The target is an NlpC/P60 family protein from an unclassified Roseivivax, possibly a single domain of it. Its binding site consists of an exposed strand edge and the loops and helices around it.

Target sequence: MQWSDEWIGLRYAEGARGPHAFDCLGLFIALQKARHGREIPDPACSIQQAVRRRVVAGMKASGDWLPVDRPEAGDALLFRVGRHAVHVGYCLGPRLMLHTEREGPGSVIEDFTFEPWRARLNGVFRFNA

Starting minibinder, 79 residues: MIVEIESDDKTFELDTDKKTLKFDGEEYKVDKDKSRIVKSKDYGEPRMILFVKDPNGLNIAFRFPYVLVDKEVLEKLLK

The predicted pose of the binder on its target:
Amino acid sequence: MQWSDEWIGLRYAEGARGPHAFDCLGLFIALQKARHGREIPDPACSIQQAVRRRVVAGMKASGDWLPVDRPEAGDALLFRVGRHAVHVGYCLGPRLMLHTEREGPGSVIEDFTFEPWRARLNGVFRFNA
Amino acid sequence: MIVEIESDDKTFELDTDKKTLKFDGEEYKVDKDKSRIVKSKDYGEPRMILFVKDPNGLNIAFRFPYVLVDKEVLEKLLK
């Protein structure tokens, strides 16, 4: 019924880009491609913390992804976890994201205005091309 | 049985007979077969994850610290 149903419950694996498993960035990239036909450059590197930072930097530097104040469906939700880790969610609306995390329940839709995501939210970016 | 849960300064109402969760004026139907306890090395304490459907049929998860819900309540909810 909902298009998001096929994206829920997918297995987490660090560095995975689908179709059978994803990490947080991999799921975000796949959703952008599937839902919007957008291509996000994805460096071939085994250190995923560095990949996530570079992908985010590239998105900002391209001028195609602009910071916004209020989340809307399709936006990138950027989170800081601890001092160094970056996490990415695919925005579904003002409160909801579709994302996956290491040691989590697989891919899920969650309310990012709840903890721990509320305190971790570090930016919202919208595609403008 | 109707149980109130407070988490993150928000109040939820869990009905174990109807398998529903009320929050912020909306009622969600609980998927007893998917809802479960999740342990994470990164967080140190277990979480209860309730998989629910909102009134439009969207599948959503709410997570709570496990200690907020009695074992008997969980058993009745997930039975």

The binder's seventh strand lies along that edge, with Ala61 forming a backbone hydrogen bond to target Ile109. Binder Leu58 and Ile60 also rest against Ile109, several binder phenylalanines gather around target Phe114, and binder Ile49 and Phe51 cover target Pro105. Binder Arg63 forms salt bridges with target Glu101 and Glu110. All structures and outcomes here come from computation, and none is measured in an experiment.

Each round is compared with the parent sequence, meaning the best design up to that point. Mutations are always in the binder.

Round 1 puts arginine in place of Lys34 and glutamate in place of Asp42, both in loops, and the pair is predicted to improve binding. Neither original residue holds a steady contact with the target. Arg34 only grazes target Ile8, while Glu42 forms a salt bridge with target Arg102. The longer acid may reach its partner more easily, but this round cannot assign the gain to either mutation. Both enter the parent sequence.

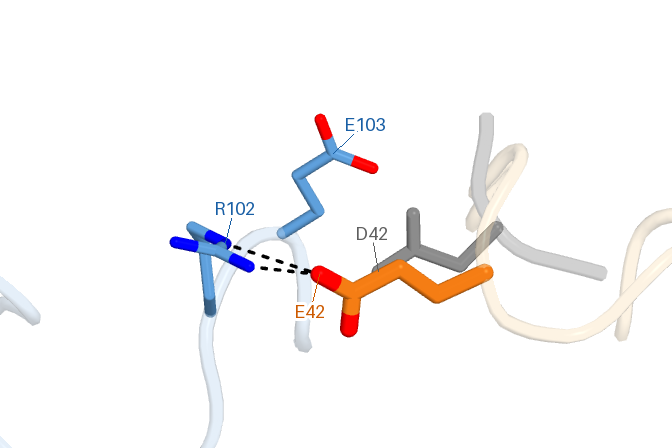
Glutamate (orange) in place of binder Asp42 (gray), with target Arg102 and Glu103 in blue. Each close-up shows one of several predicted models, with close polar atoms joined by dashes; only those that persist from model to model count as bonds in the text.

In round 2, asparagine in place of the loop residue Asp8 is computed to be about neutral. Both side chains hydrogen-bond to the backbone of target Glu115, although the amide leans on target Phe114 where the acid leans on Glu115. Elsewhere, binder Glu42 gains a salt bridge to target Arg120, and binder Tyr43 loses its hydrogen bond to target Glu101. The charge at this position seems to matter little, and Asp8 stays.

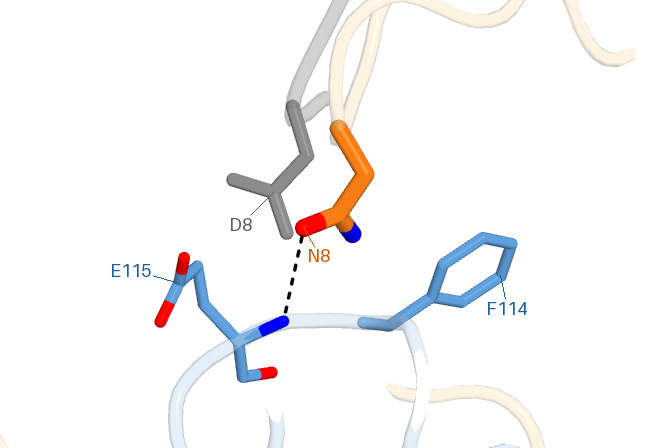
Asparagine in place of binder Asp8, beside target Phe114 and Glu115.

Round 3 tries threonine in place of Leu58, on the seventh strand, and the mutation is expected to reduce affinity. Leucine sits against target Gln2 and Ile109, whereas threonine scarcely reaches either. A shorter, more polar side chain probably leaves the hydrophobic surface beside the paired strands less well covered. The parent sequence keeps Leu58.

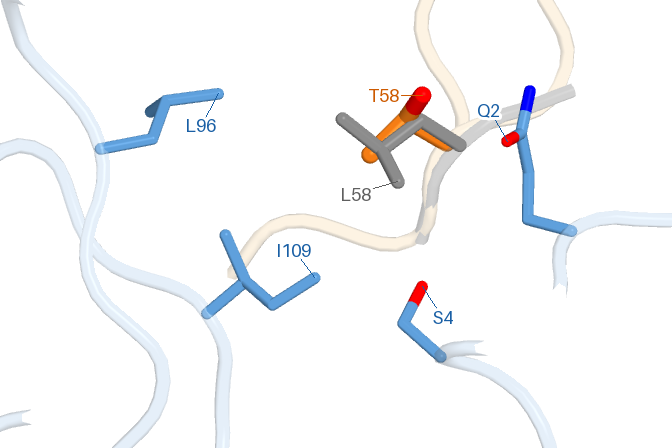
Threonine in place of binder Leu58, with target Gln2, Ser4, Leu96 and Ile109.

One position along, round 4 places isoleucine in place of Asn59, which is computed to be favorable. The asparagine's hydrogen bond to target Asp5 gives way to nonpolar contact with target Ile8, and binder Phe51 now meets Ile8 too. Binder Asp8 loses its bond to the backbone of target Glu115. A small hydrophobic cluster plausibly outweighs these hydrogen bonds, for which water can compete. Ile59 is carried forward.

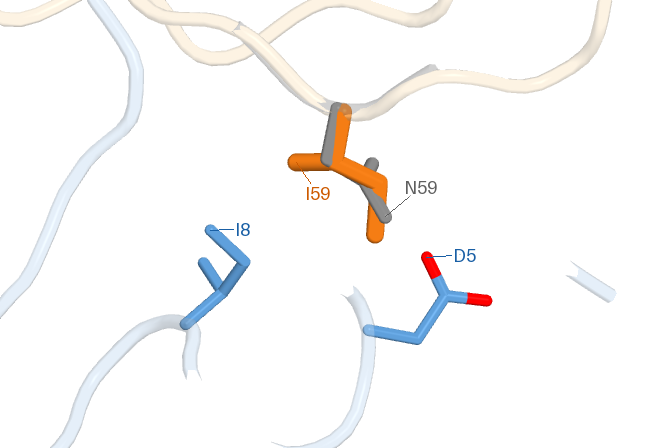
Isoleucine in place of binder Asn59, near target Asp5 and Ile8.

Histidine in place of Arg36, on the fifth strand, leaves predicted binding much the same in round 5. Arginine lies against target Pro105 and hydrogen-bonds to its backbone, while the shorter histidine just brushes it. Binder Phe51 also loses contact with Pro105, but binder Ile60 gains contact with target Leu96, which may compensate. Arg36 is retained.

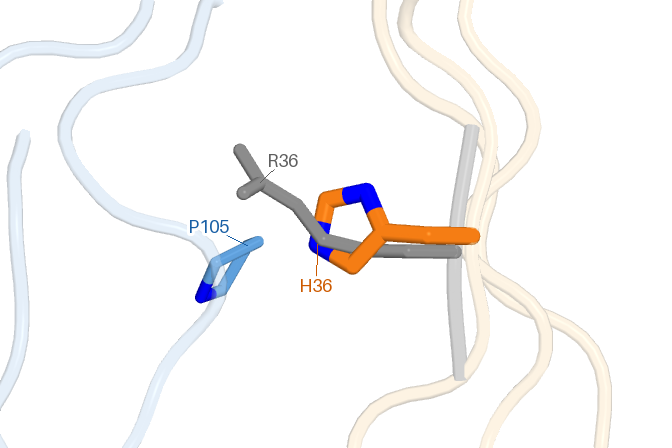
Histidine in place of binder Arg36, with target Pro105.

Round 6 combines tyrosine in place of Val38, on the fifth strand, with leucine in place of Gly57, on the seventh, and is predicted to impair binding severely. In the parent sequence, Val38 fits against target Gly104 and Pro105, and Gly57 lightly touches target Gln2 and Asp5. The variant cannot be placed reliably on the target, so its contacts are unknown. Both mutations add bulk and might crowd the interface or disturb the binder's sheet, but neither can be singled out. Both are discarded.

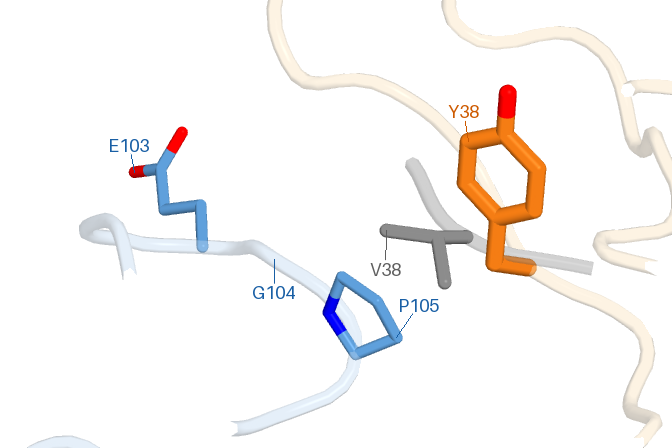
Tyrosine in place of binder Val38, with the variant overlaid on the parent's pose near target Glu103, Gly104 and Pro105.

In round 7, phenylalanine in place of Ile49, on the sixth strand, is expected to enhance affinity. Both residues contact target Pro105, but an aromatic face is often a particularly good partner for a proline ring, which may explain the gain. The surroundings also adjust: binder Arg63 settles against target Pro116 and Trp117, while binder Phe12 leaves target Phe114 and binder Ala61 leaves target Val108. Phe49 joins the parent sequence.

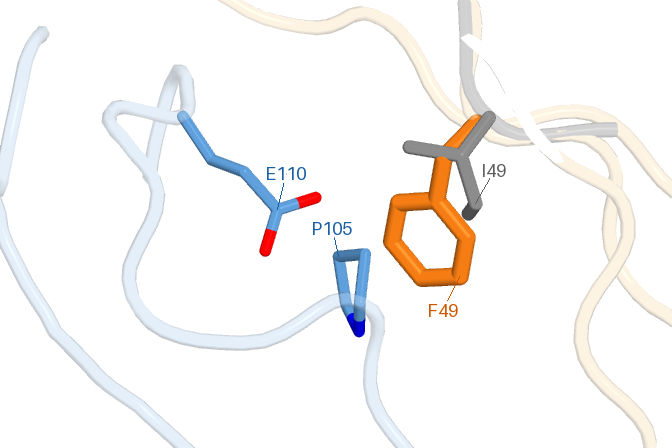
Phenylalanine in place of binder Ile49, with target Pro105 and Glu110.

Round 8 pairs proline in place of Glu42 with leucine in place of Phe49, a combination computed to be unfavorable. In the parent sequence, Glu42 now forms a salt bridge with target Arg120 while lying near the like charge of target Glu101. Proline makes no lasting contact. Leu49 still meets target Pro105, but binder Arg36 and Val38 lose their packing on that loop, even as binder Phe12, Ile60 and Ala61 gain contacts elsewhere. This round alone cannot separate the two mutations, and neither is kept.

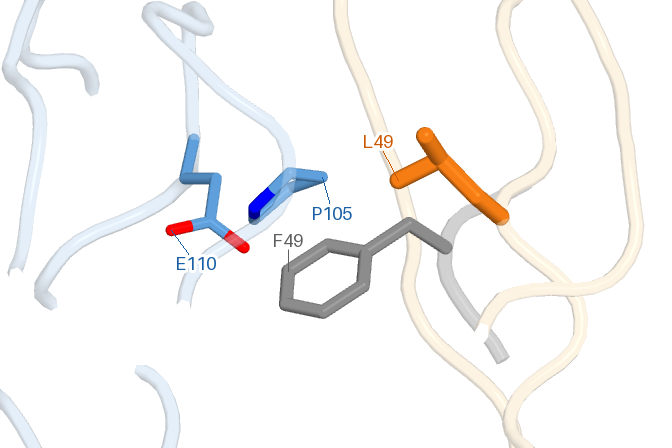
Leucine in place of binder Phe49, with target Pro105 and Glu110.

With glycine in place of Phe49, round 9 is expected to hurt binding greatly. Lacking a side chain, the position has no steady contact with target Pro105 or any other target residue. Binder Arg63 shifts onto Pro105 and away from target Pro116 and Trp117, and binder Tyr43 loses a hydrogen bond to target Arg120. Glycine probably leaves a gap and may also loosen the strand, costs that renewed contacts from binder Phe12 and Ala61 do not appear to offset. Phe49 stays.

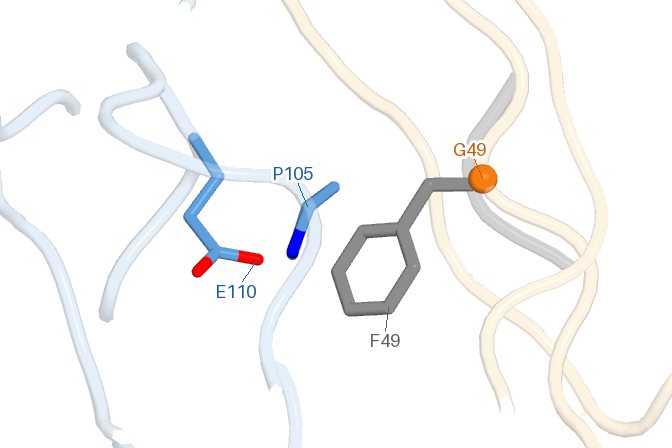
Glycine in place of binder Phe49, with target Pro105 and Glu110.

Round 10 introduces histidine in place of Asn56, in a loop, with no appreciable predicted effect. Either residue hydrogen-bonds to target Gln2 through its own backbone, which likely explains why the side chain can change so freely. The parent sequence is unchanged.

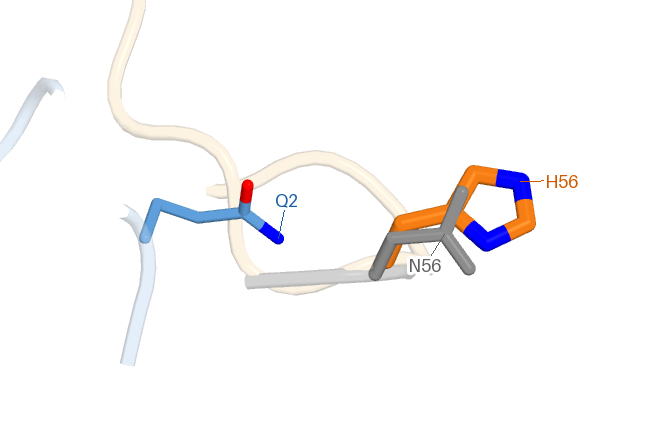
Histidine in place of binder Asn56, next to target Gln2.

In round 11, leucine in place of Glu42 and valine in place of Phe49 are together computed to be roughly neutral. Leu42 exchanges the salt bridge to target Arg120 for packing against target Val81, Pro116, Trp117 and Arg120, and removes a negative charge near target Glu101. Val49 maintains contact with target Pro105, while binder Ser40 and Tyr43 switch hydrogen-bond partners to target Glu101 and Glu110, respectively. The new hydrophobic contacts may balance the loss of the aromatic ring, but neither mutation is tested alone. The pair is not adopted.

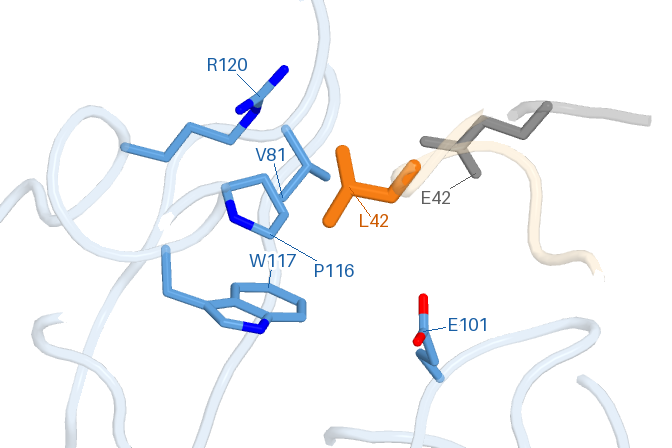
Leucine in place of binder Glu42, with the parent overlaid on the new pose beside target Val81, Glu101, Pro116, Trp117 and Arg120.

Glutamine in place of the loop residue Lys39, in round 12, is expected neither to help nor to hurt. Both side chains make only glancing contact with target Glu103, so the lysine's charge apparently contributes little despite the nearby acid. Lys39 remains.

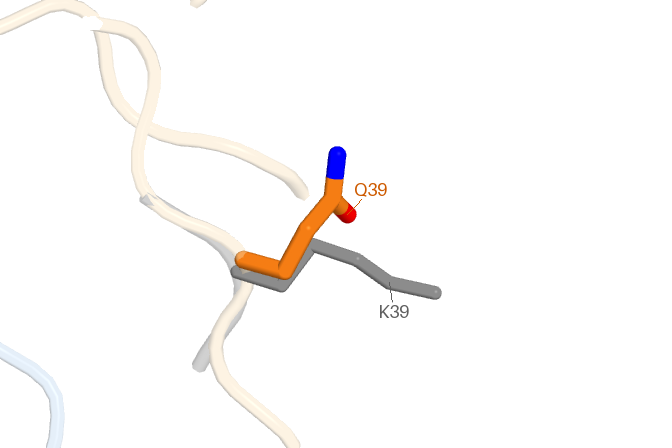
Glutamine in place of binder Lys39, with no target residue close enough to be drawn.

Round 13 tests tryptophan in place of Phe23, on the third strand, and predicted affinity hardly moves. The larger ring keeps the contact with target Phe114 and extends to target Arg95, while binder Phe12 returns to Phe114. There is evidently room for it, though the contacts do not explain why the extra packing brings no gain. The parent sequence keeps Phe23.

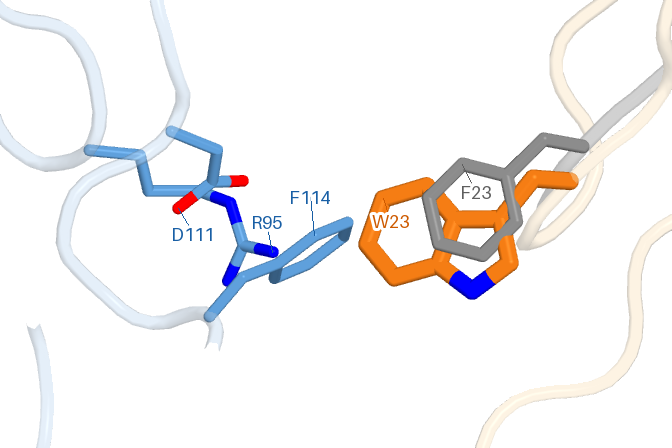
Tryptophan in place of binder Phe23, with target Arg95, Asp111 and Phe114.

In round 14, leucine in place of Asn56 is computed to make little difference. The backbone hydrogen bond to target Gln2 persists, as it does with histidine, although binder Arg63 loses contact with target Trp117. Tolerance of both polar and nonpolar residues fits a position that works through its main chain. Asn56 stays.

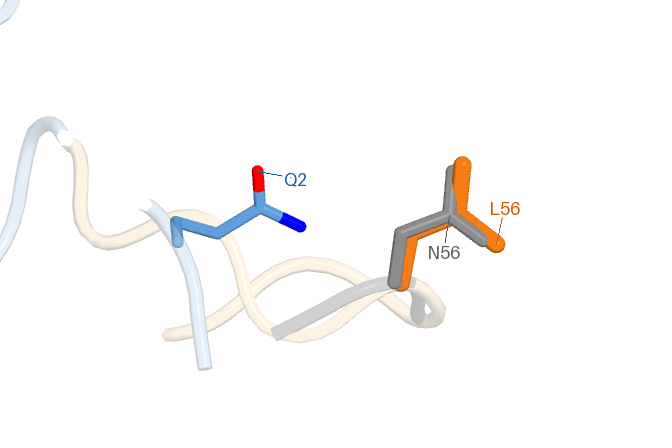
Leucine in place of binder Asn56, next to target Gln2.

Round 15 takes leucine in place of Phe49 on its own, and the mutation is predicted to impair binding. Leucine still touches target Pro105, but binder Arg36 no longer packs against that proline, and binder Val38 draws away from both it and target Gly104. Binder Phe12, Ile60 and Ala61 gain contacts with target Phe114, Leu96 and Val108, respectively. These are the shifts seen in round 8, so leucine could account for that result without Pro42. The aromatic ring may help seat its neighbors on the target loop, and it is retained.

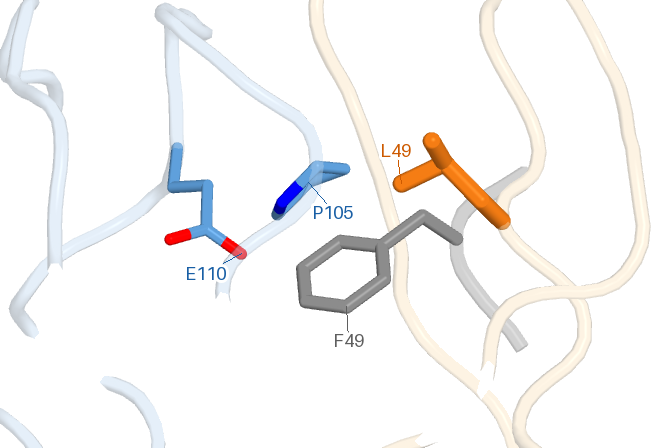
Leucine in place of binder Phe49, shown with target Pro105 and Glu110.

For round 16, isoleucine in place of Glu27, on the fourth strand, is expected to leave affinity about where it is. Neither residue has a steady contact with the target. A close approach between the positive charges of binder Lys10 and target Arg118 disappears, without evident benefit. Glu27 is kept.

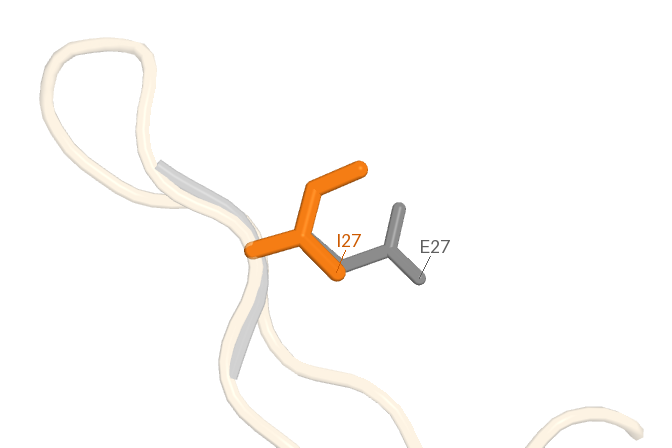
Isoleucine in place of binder Glu27, with no target residue near enough to appear.

Round 17 puts aspartate in place of Glu42, restoring the starting residue, and is computed to be about neutral. The salt bridge moves from target Arg120 to target Arg102, and the nearby like charge becomes target Glu103 instead of Glu101. Each acid thus seems to find a similar balance of attraction and repulsion. This cautions against crediting Glu42 for round 1, though it does not establish Arg34 as the cause, because other positions have since changed. Glu42 stays.

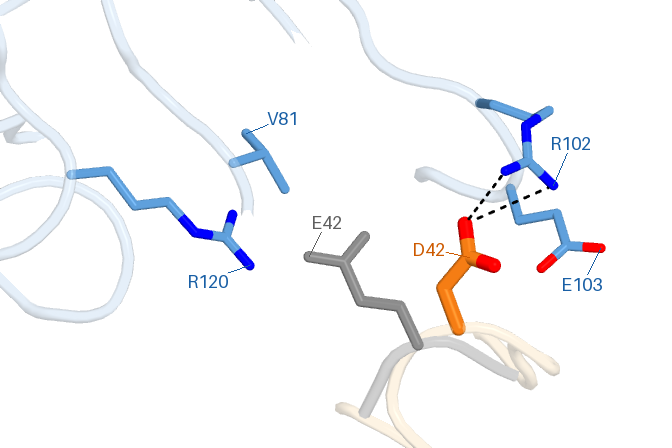
Aspartate in place of binder Glu42, with target Val81, Arg102, Glu103 and Arg120.

The best design overall carries arginine in place of Lys34, glutamate in place of Asp42, phenylalanine in place of Ile49 and isoleucine in place of Asn59. It is predicted to bind far better than the starting design, and its interface is modelled with confidence.

Final sequence: MIVEIESDDKTFELDTDKKTLKFDGEEYKVDKDRSRIVKSKEYGEPRMFLFVKDPNGLIIAFRFPYVLVDKEVLEKLLK

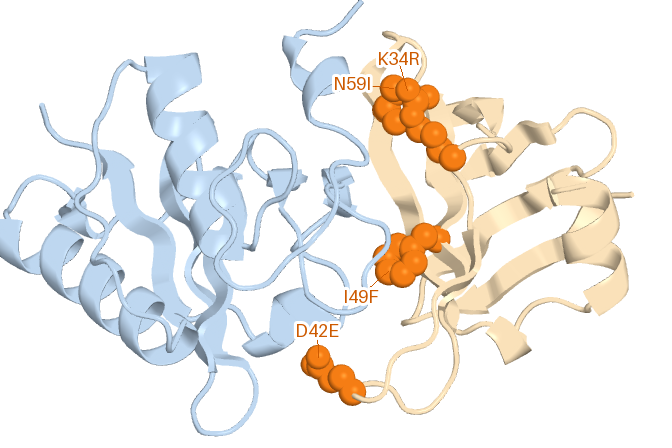
The whole final complex, with the target in pale blue, the binder in pale orange and the side chains that differ from the start as orange spheres.

For this target, the predictions favor a paired strand flanked by hydrophobic side chains. Binder Ala61 supplies the backbone hydrogen bond to target Ile109, Leu58 and Ile60 cover that residue, and a nonpolar side chain at binder position 59 joins Phe51 against target Ile8. Over target Pro105, phenylalanine is the preferred residue at binder position 49. Binder Phe23 and Phe62 provide aromatic partners for target Phe114, and binder Arg63 pairs with target Glu101 and Glu110, though Phe62 and Arg63 are never varied. Binder position 42 accepts either acid, and the mutations tried at binder positions 8, 23, 27, 36, 39 and 56 change little.

The predictions argue against a short polar residue at binder position 58, against leucine and especially glycine at position 49, and against adding bulk at positions 38 and 57 together.